Scientist: The target is a type II toxin-antitoxin system death-on-curing family toxin from Weissella cibaria.

Target sequence: MSQVKYLTAAEVLHLNETAIATLGGGNAGVQSPRAFDVVITQPQQIVFGQEMYPTIWLKAAYMMQQIVKTPVFVDGSKRTAMLVVQTFLTANGYDPRQIFLKMYRRLRLK

Starting nanobody, numbered sequentially rather than by an antibody scheme: QVQLVESGGGLVQAEGSLRLSCLVSGDVSHIIFMGWYRQAPGKQREFVARIWFLGSTDYADSVRGRFTISKDNSKKTLYLQMGSLQPEDTAVYYCRLLSVLDYWGQGTQVTVSS

Folding the sequences together gives this model.
Amino acid sequence: MSQVKYLTAAEVLHLNETAIATLGGGNAGVQSPRAFDVVITQPQQIVFGQEMYPTIWLKAAYMMQQIVKTPVFVDGSKRTAMLVVQTFLTANGYDPRQIFLKMYRRLRLK
Amino acid sequence: QVQLVESGGGLVQAEGSLRLSCLVSGDVSHIIFMGWYRQAPGKQREFVARIWFLGSTDYADSVRGRFTISKDNSKKTLYLQMGSLQPEDTAVYYCRLLSVLDYWGQGTQVTVSS
Repeated sequence: MSQVKYLTAAEVLHLNETAIATLGGGNAGVQSPRAFDVVITQPQQIVFGQEMYPTIWLKAAYMMQQIVKTPVFVDGSKRTAMLVVQTFLTANGYDPRQIFLKMYRRLRLK
Repeated sequence: QVQLVESGGGLVQAEGSLRLSCLVSGDVSHIIFMGWYRQAPGKQREFVARIWFLGSTDYADSVRGRFTISKDNSKKTLYLQMGSLQPEDTAVYYCRLLSVLDYWGQGTQVTVSS
């Protein structure tokens, strides 16, 4: 497999729903539809013939930062960001366990 | 406790077909995707096919058009229909289920003779 597998809007929304379910409370859903669309589309942007985020790690970092710092979702932003990064790296053949464990311990999970 | 149990492997002649099954025992909520991976002797484990929670699918280029992944939620079973099998498809095939945890089956051997 030579192409990057990007998460679709439906897949990312499912991860927010999963994050809310594991918190035991809160409301799933998109707070800002435009910010949500940017999370989906920005990691694959090419400007003047150059990828804006040319490595898997930069793409993952961008998505994590946007989900955590911008109110993309009603609730569960940190846990959603973790699931998005885990799923994206896993789907592209990377093992997120070491980074995932460190991030998981720093994020408050409920 | 969640377990993934593969079945349906075996010996088949080239150009033949097999259907692999993966039964999910135990309760798993919030599945992100399920998939099939394979490992031939002396090679790294490689992706074969994946089905996302809402039904979209991904395939490795080497199997696209020959293999079909599907699931039956009522039976808690993932399938891989393998057609036009070639000796290069010989491997141990593993079922994977990703939720908040990452589950793997024990594998089932597929051998394709020429």

Colleague: All the structures and binding effects here are computed, not measured in a laboratory.

Scientist: In the first trial, how does threonine in place of the binder's Val100 affect affinity?

Colleague: Predicted affinity decreases, so the starting design remains the incumbent. Val100, in CDR3, rests against the target's Thr22, while the variant cannot be placed reliably. Trading a methyl group for a hydroxyl may spoil a nonpolar contact.

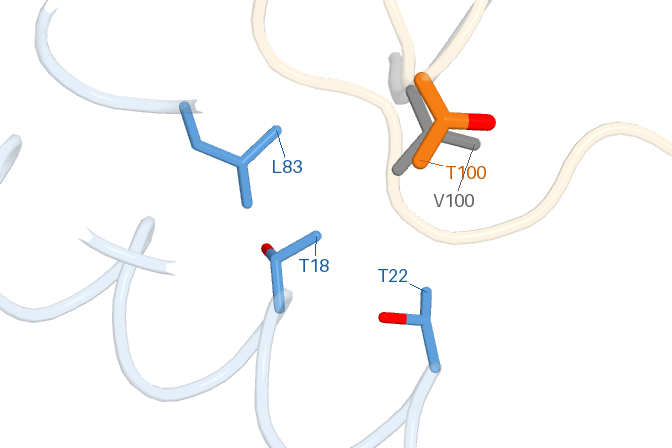
Threonine (orange) in place of the binder's Val100 (gray), with target Thr18, Thr22 and Leu83 in blue. Only one of the repeated predictions is pictured each time, with dashes for its possible hydrogen bonds; the text follows the consensus of the predictions, so the two can differ.

Scientist: What does asparagine in place of the binder's Arg50 do to binding?

Colleague: Modelled binding becomes weaker. This CDR2 arginine lies against the target's Ala91. With asparagine the arrangement is uncertain, and the shorter side chain may fail to span the gap.

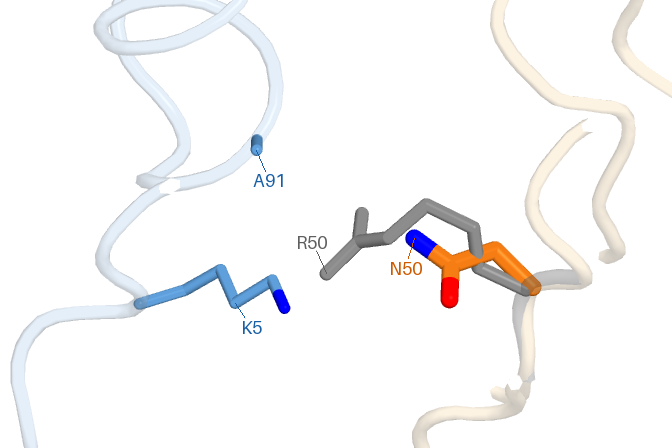
Asparagine in place of Arg50, overlaid on the incumbent's pose, with target Lys5 and Ala91.

Scientist: Does the binder hold on more tightly with asparagine in place of His30?

Colleague: Seemingly not; its predicted grip loosens. His30, in CDR1, meets Thr18 and Ala21 on a target helix. The variant's contacts are unclear, but a small amide probably covers that patch less well.

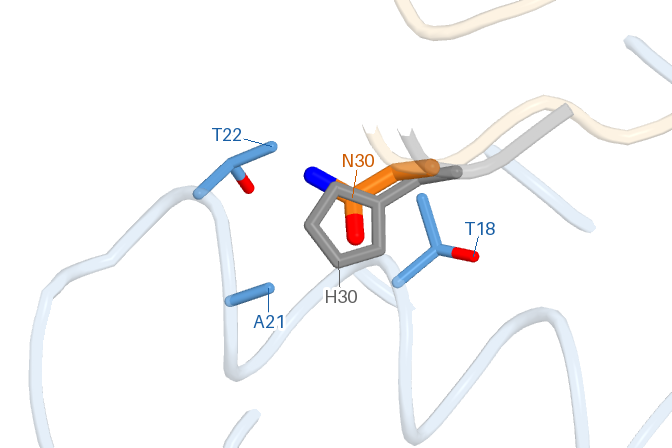
Asparagine in place of His30, with target Thr18, Ala21 and Thr22.

Scientist: Evaluate serine in place of the binder's Arg96.

Colleague: Computed affinity decreases. Arg96, in CDR3, only grazes the target's Thr90, yet the serine variant has no dependable placement. So faint a contact doesn't explain the loss.

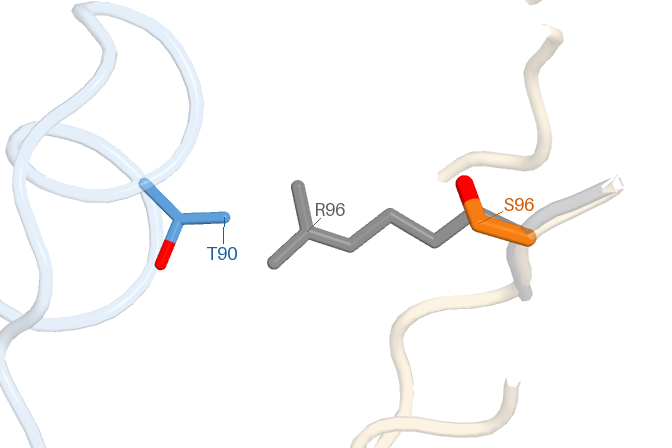
Serine in place of Arg96, overlaid on the incumbent's pose, with target Thr90.

Scientist: What follows from threonine in place of that same Arg96?

Colleague: Binding is again predicted to weaken, and any contact with the target's Thr90 is uncertain. Like serine, threonine gives up both length and positive charge, and either might matter.

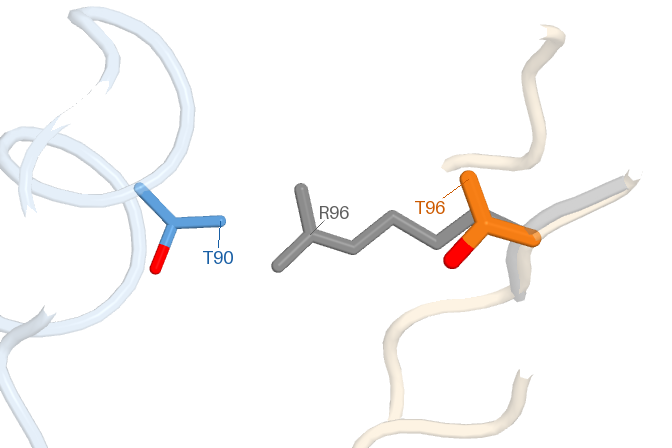
Threonine in place of Arg96, overlaid on the incumbent's pose, with target Thr90.

Scientist: Does tyrosine in place of His30 tighten the binder's hold?

Colleague: Apparently not; the modelled hold loosens. Tyrosine keeps a ring, but gives no trustworthy picture of packing on the target's Thr18 and Ala21. Since smaller asparagine also loses, histidine's particular size and polarity may suit this spot.

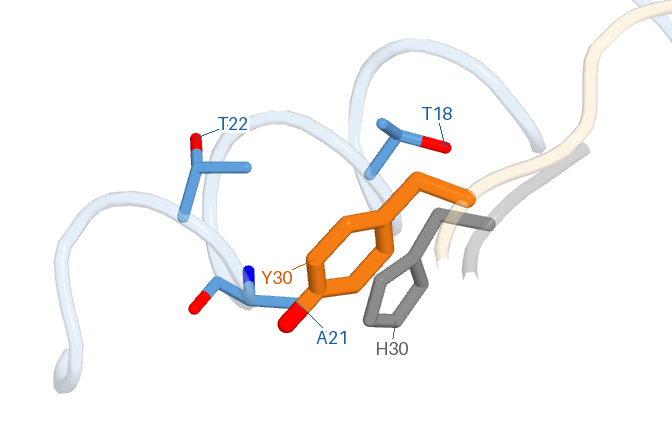
Tyrosine in place of His30, overlaid on the incumbent's pose, with target Thr18, Ala21 and Thr22.

Scientist: How does affinity respond to asparagine in place of the binder's Leu101?

Colleague: It is expected to fall. Leu101 has no lasting target contact, and the variant's position is unresolved, so contacts offer no explanation. Perhaps the leucine supports its own loop, CDR3.

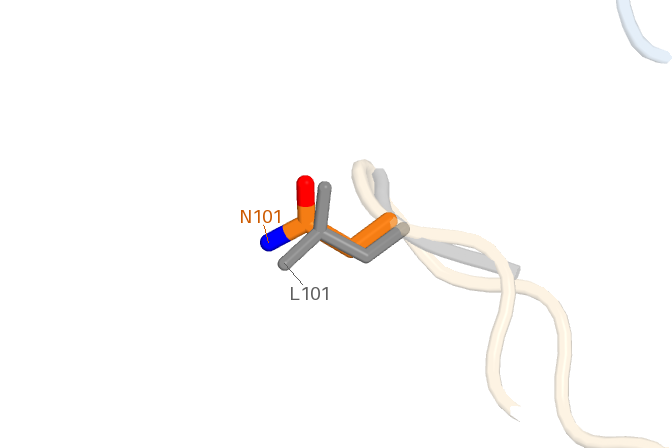
Asparagine in place of Leu101, with no target residue near enough to draw.

Scientist: What consequence does leucine in place of the binder's Trp52 have?

Colleague: Predicted binding becomes weaker. This CDR2 tryptophan spreads across the target's Lys5, Leu7, Glu11, Thr87 and Ala91. Leucine yields no convincing complex, plausibly because it cannot bridge those separate stretches of the target as the broad indole ring does.

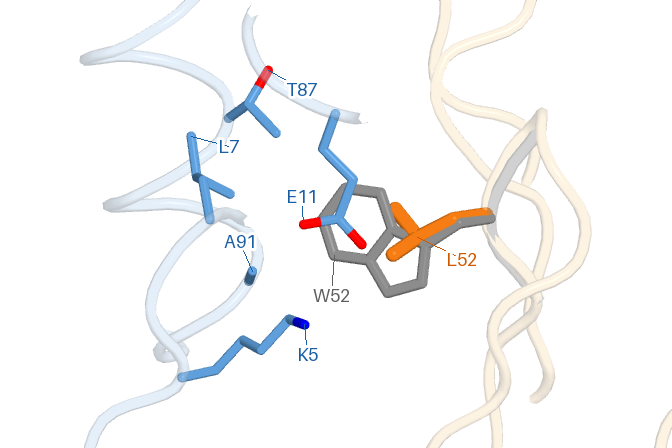
Leucine in place of Trp52, overlaid on the incumbent's pose, with target Lys5, Leu7, Glu11, Thr87 and Ala91.

Scientist: Is the binder's grip firmer with threonine in place of Leu98?

Colleague: Seemingly not; the computed grip slackens. Leu98, in CDR3, leans on the target's helical Thr90. The variant's fit is doubtful, and threonine may be too short and polar to substitute.

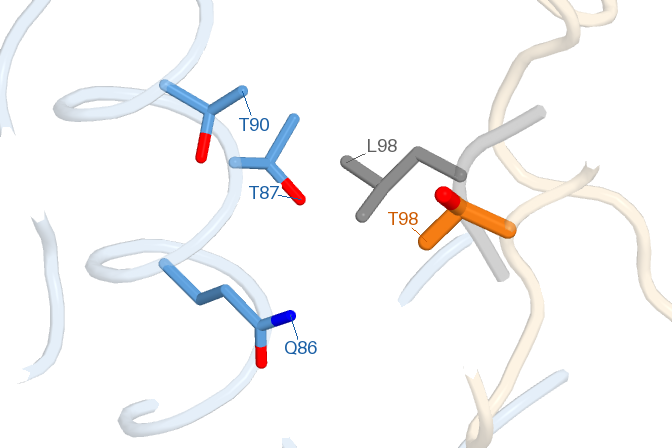
Threonine in place of Leu98, with target Gln86, Thr87 and Thr90.

Scientist: Assess proline in place of the binder's Ile32.

Colleague: Predicted affinity drops. Ile32, in CDR1, sits against the target's Leu15, whereas proline leaves the binding geometry unsettled. Its ring restricts the backbone and offers little reach, which could distort the loop or leave a gap.

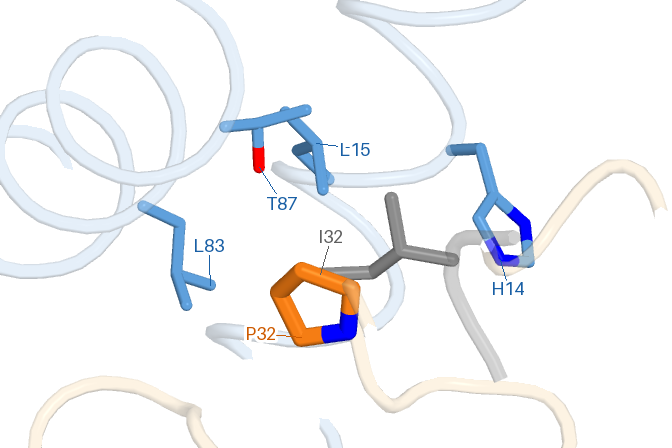
Proline in place of Ile32, with target His14, Leu15, Leu83 and Thr87.

Scientist: What happens with histidine in place of the binder's Ser56?

Colleague: Modelled binding weakens. Ser56, in CDR2, hydrogen-bonds to the target's Glu11. No clear arrangement emerges for histidine, whose bulkier ring may be unable to reproduce that bond.

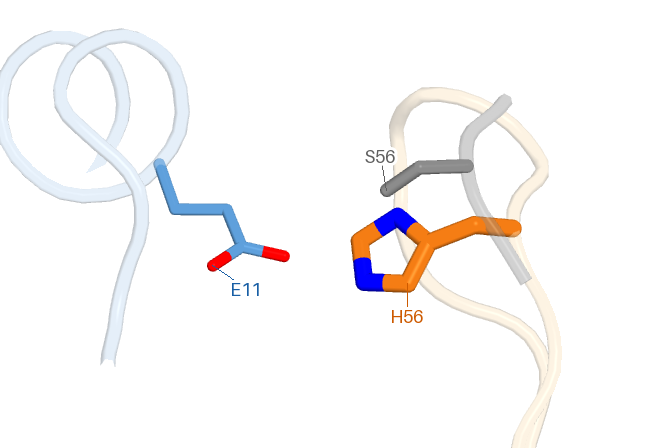
Histidine in place of Ser56, with target Glu11.

Scientist: Does the binder cling more tightly with tyrosine in place of Trp52?

Colleague: It seems not; its predicted hold loosens. Tryptophan's packing around the target's Leu7 and Thr87 has no reliable counterpart in the variant. Together with the leucine trial, this suggests that being aromatic or hydrophobic is insufficient without the indole's size and shape.

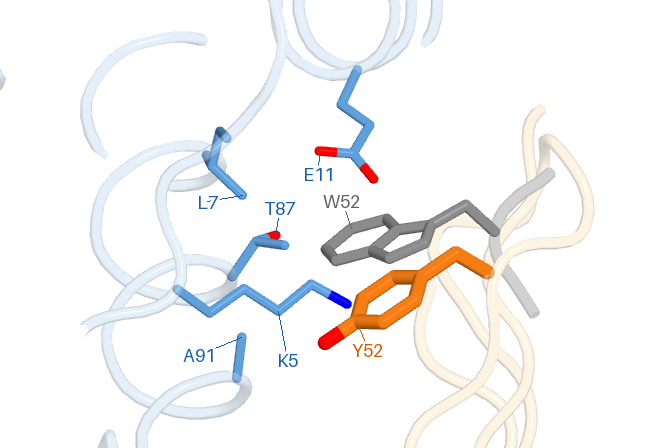
Tyrosine in place of Trp52, with target Lys5, Leu7, Glu11, Thr87 and Ala91.

Scientist: Evaluate leucine in place of the binder's Arg96.

Colleague: Expected affinity decreases. Arginine's light touch on the target's Thr90 gives way to an uncertain complex. A hydrophobic side chain apparently cannot stand in for it either.

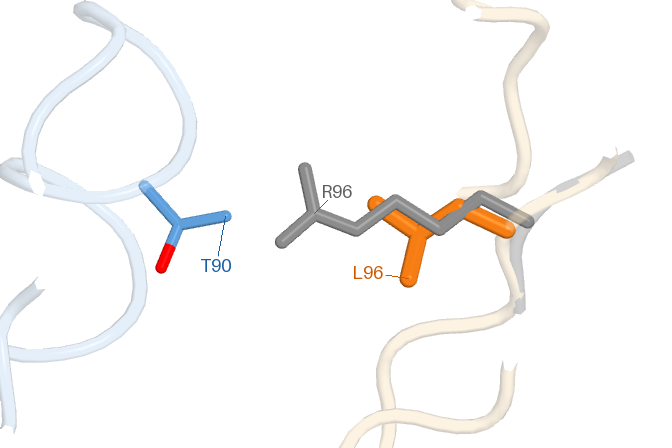
Leucine in place of Arg96, with target Thr90.

Scientist: And what does histidine in place of that Arg96 do?

Colleague: Computed binding becomes weaker, so the starting design is still the incumbent. Histidine, like the other replacements, leaves the placement in doubt. Arginine's marginal contact with the target's Thr90 hardly accounts for this, so I suspect a role in charge balance or loop shape.

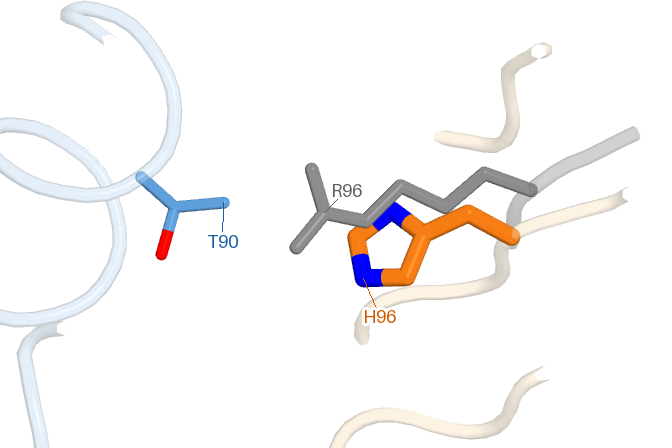
Histidine in place of Arg96, with target Thr90.

Scientist: Does the binder hold on more tightly with glutamine in place of Ile32?

Colleague: Seemingly yes, by a large predicted margin, and this variant becomes the incumbent. Glutamine keeps the packing against the target's Leu15 and adds a hydrogen bond to Thr18, about a helical turn away. Its methylene groups likely serve the leucine while its amide reaches the threonine.

Contacts also appear elsewhere. The binder's Phe33 meets the target's Ala91, binder Leu98 meets target Thr87, and binder Val100 makes a backbone hydrogen bond to target Gln86. The mutation may therefore help seat the whole interface.

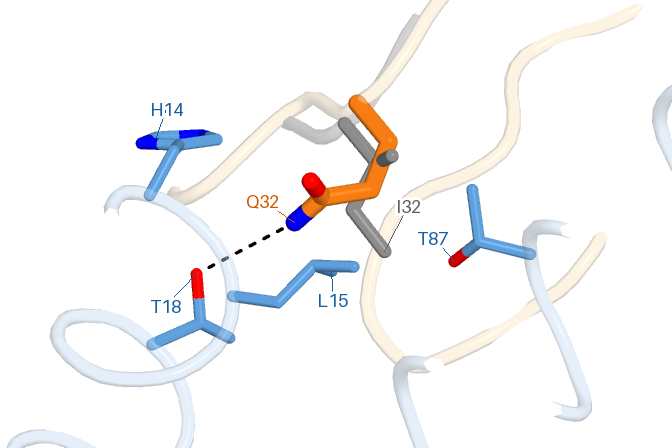
Glutamine in place of Ile32, with target His14, Leu15, Thr18 and Thr87.

Scientist: On that incumbent, how does histidine in place of Ser29 affect affinity?

Colleague: Predicted affinity falls sharply, so serine stays. This CDR1 residue has no consistent target contact, and the variant cannot be positioned with confidence. The contacts don't explain the loss, though extra bulk might disturb the loop carrying Gln32.

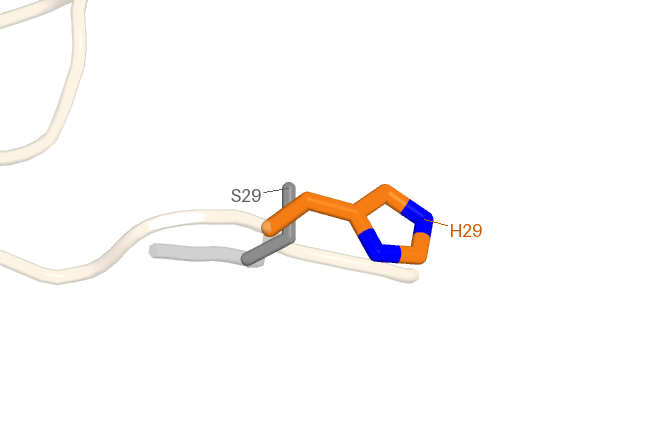
Histidine in place of Ser29, with no target residue near enough to draw.

Scientist: What consequence does methionine in place of the binder's Phe33 have?

Colleague: Modelled binding becomes much weaker, and the incumbent stands. Phe33, in CDR1, presses on the target's Ala91, while methionine gives no settled complex. A flexible chain may be a poor substitute for a flat, rigid ring there.

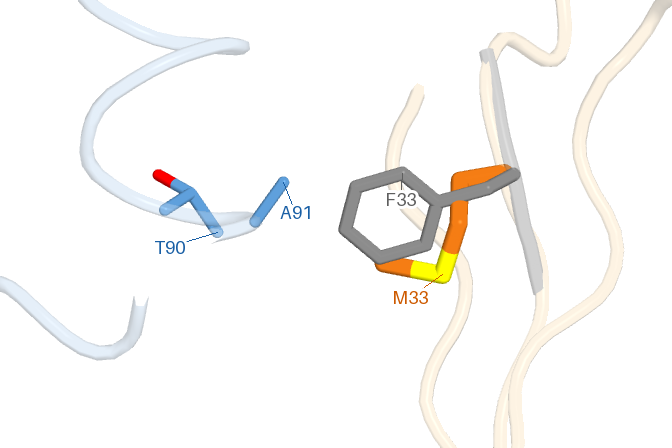
Methionine in place of Phe33, overlaid on the incumbent's pose, with target Thr90 and Ala91.

Scientist: Does serine in place of Leu54 tighten the binder's grip?

Colleague: Seemingly yes; predicted binding improves, and the mutation is kept. Leu54, in CDR2, only brushes the target's Ala10, and serine makes no persistent contact, so direct contacts don't explain the gain. A small polar residue may simply suit the interface's edge better.

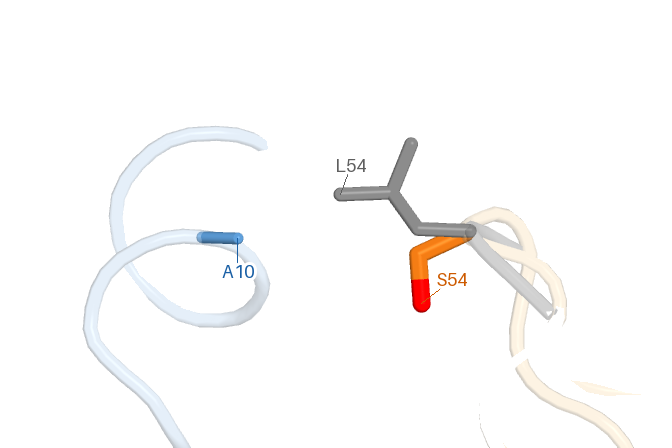
Serine in place of Leu54, with target Ala10.

Scientist: Which design comes out best overall?

Colleague: The one with glutamine in place of Ile32 and serine in place of Leu54. It is predicted to bind far better than the starting design, with moderate confidence in the modelled interface.

Its sequence: QVQLVESGGGLVQAEGSLRLSCLVSGDVSHIQFMGWYRQAPGKQREFVARIWFSGSTDYADSVRGRFTISKDNSKKTLYLQMGSLQPEDTAVYYCRLLSVLDYWGQGTQVTVSS

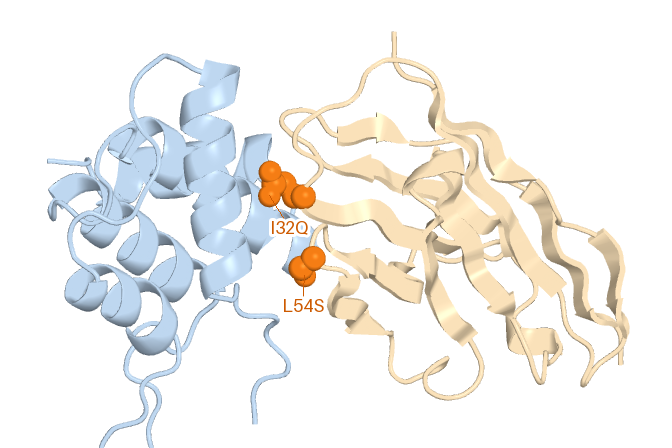
The final complex, with the target pale blue, the binder pale orange, and the binder's Gln32 and Ser54 side chains as orange spheres.

Scientist: So what does this target want from a binder?

Colleague: Along the target's helix bearing His14, Leu15 and Thr18, the predictions favor packing combined with hydrogen bonds. The binder's Gln32 supplies both, while its His30 rests on target Thr18 and its Ile31 makes a backbone hydrogen bond to target His14.

They also favor broad rings. The binder's Trp52 spans the target patch around Leu7, Glu11 and Thr87, and its Phe33 covers target Ala91. Its Phe53, never varied, lies against target Ala10, Glu11 and His14.

Elsewhere on the binder, they favor a long Arg50, which hydrogen-bonds to the backbone of target Ala91, and a nonpolar Leu98 against target Thr87 and Thr90. The binder's Val100, with its backbone bond to target Gln86, is worth keeping, as is a small polar Ser54 at the edge.

The predictions argue against shrinking the binder's contacting rings, enlarging its His30 or Ser56, putting proline at position 32, or making its hydrophobic CDR3 residues polar. They also favor retaining its Ser29 and Arg96: a residue with little or no target contact is not necessarily free to change.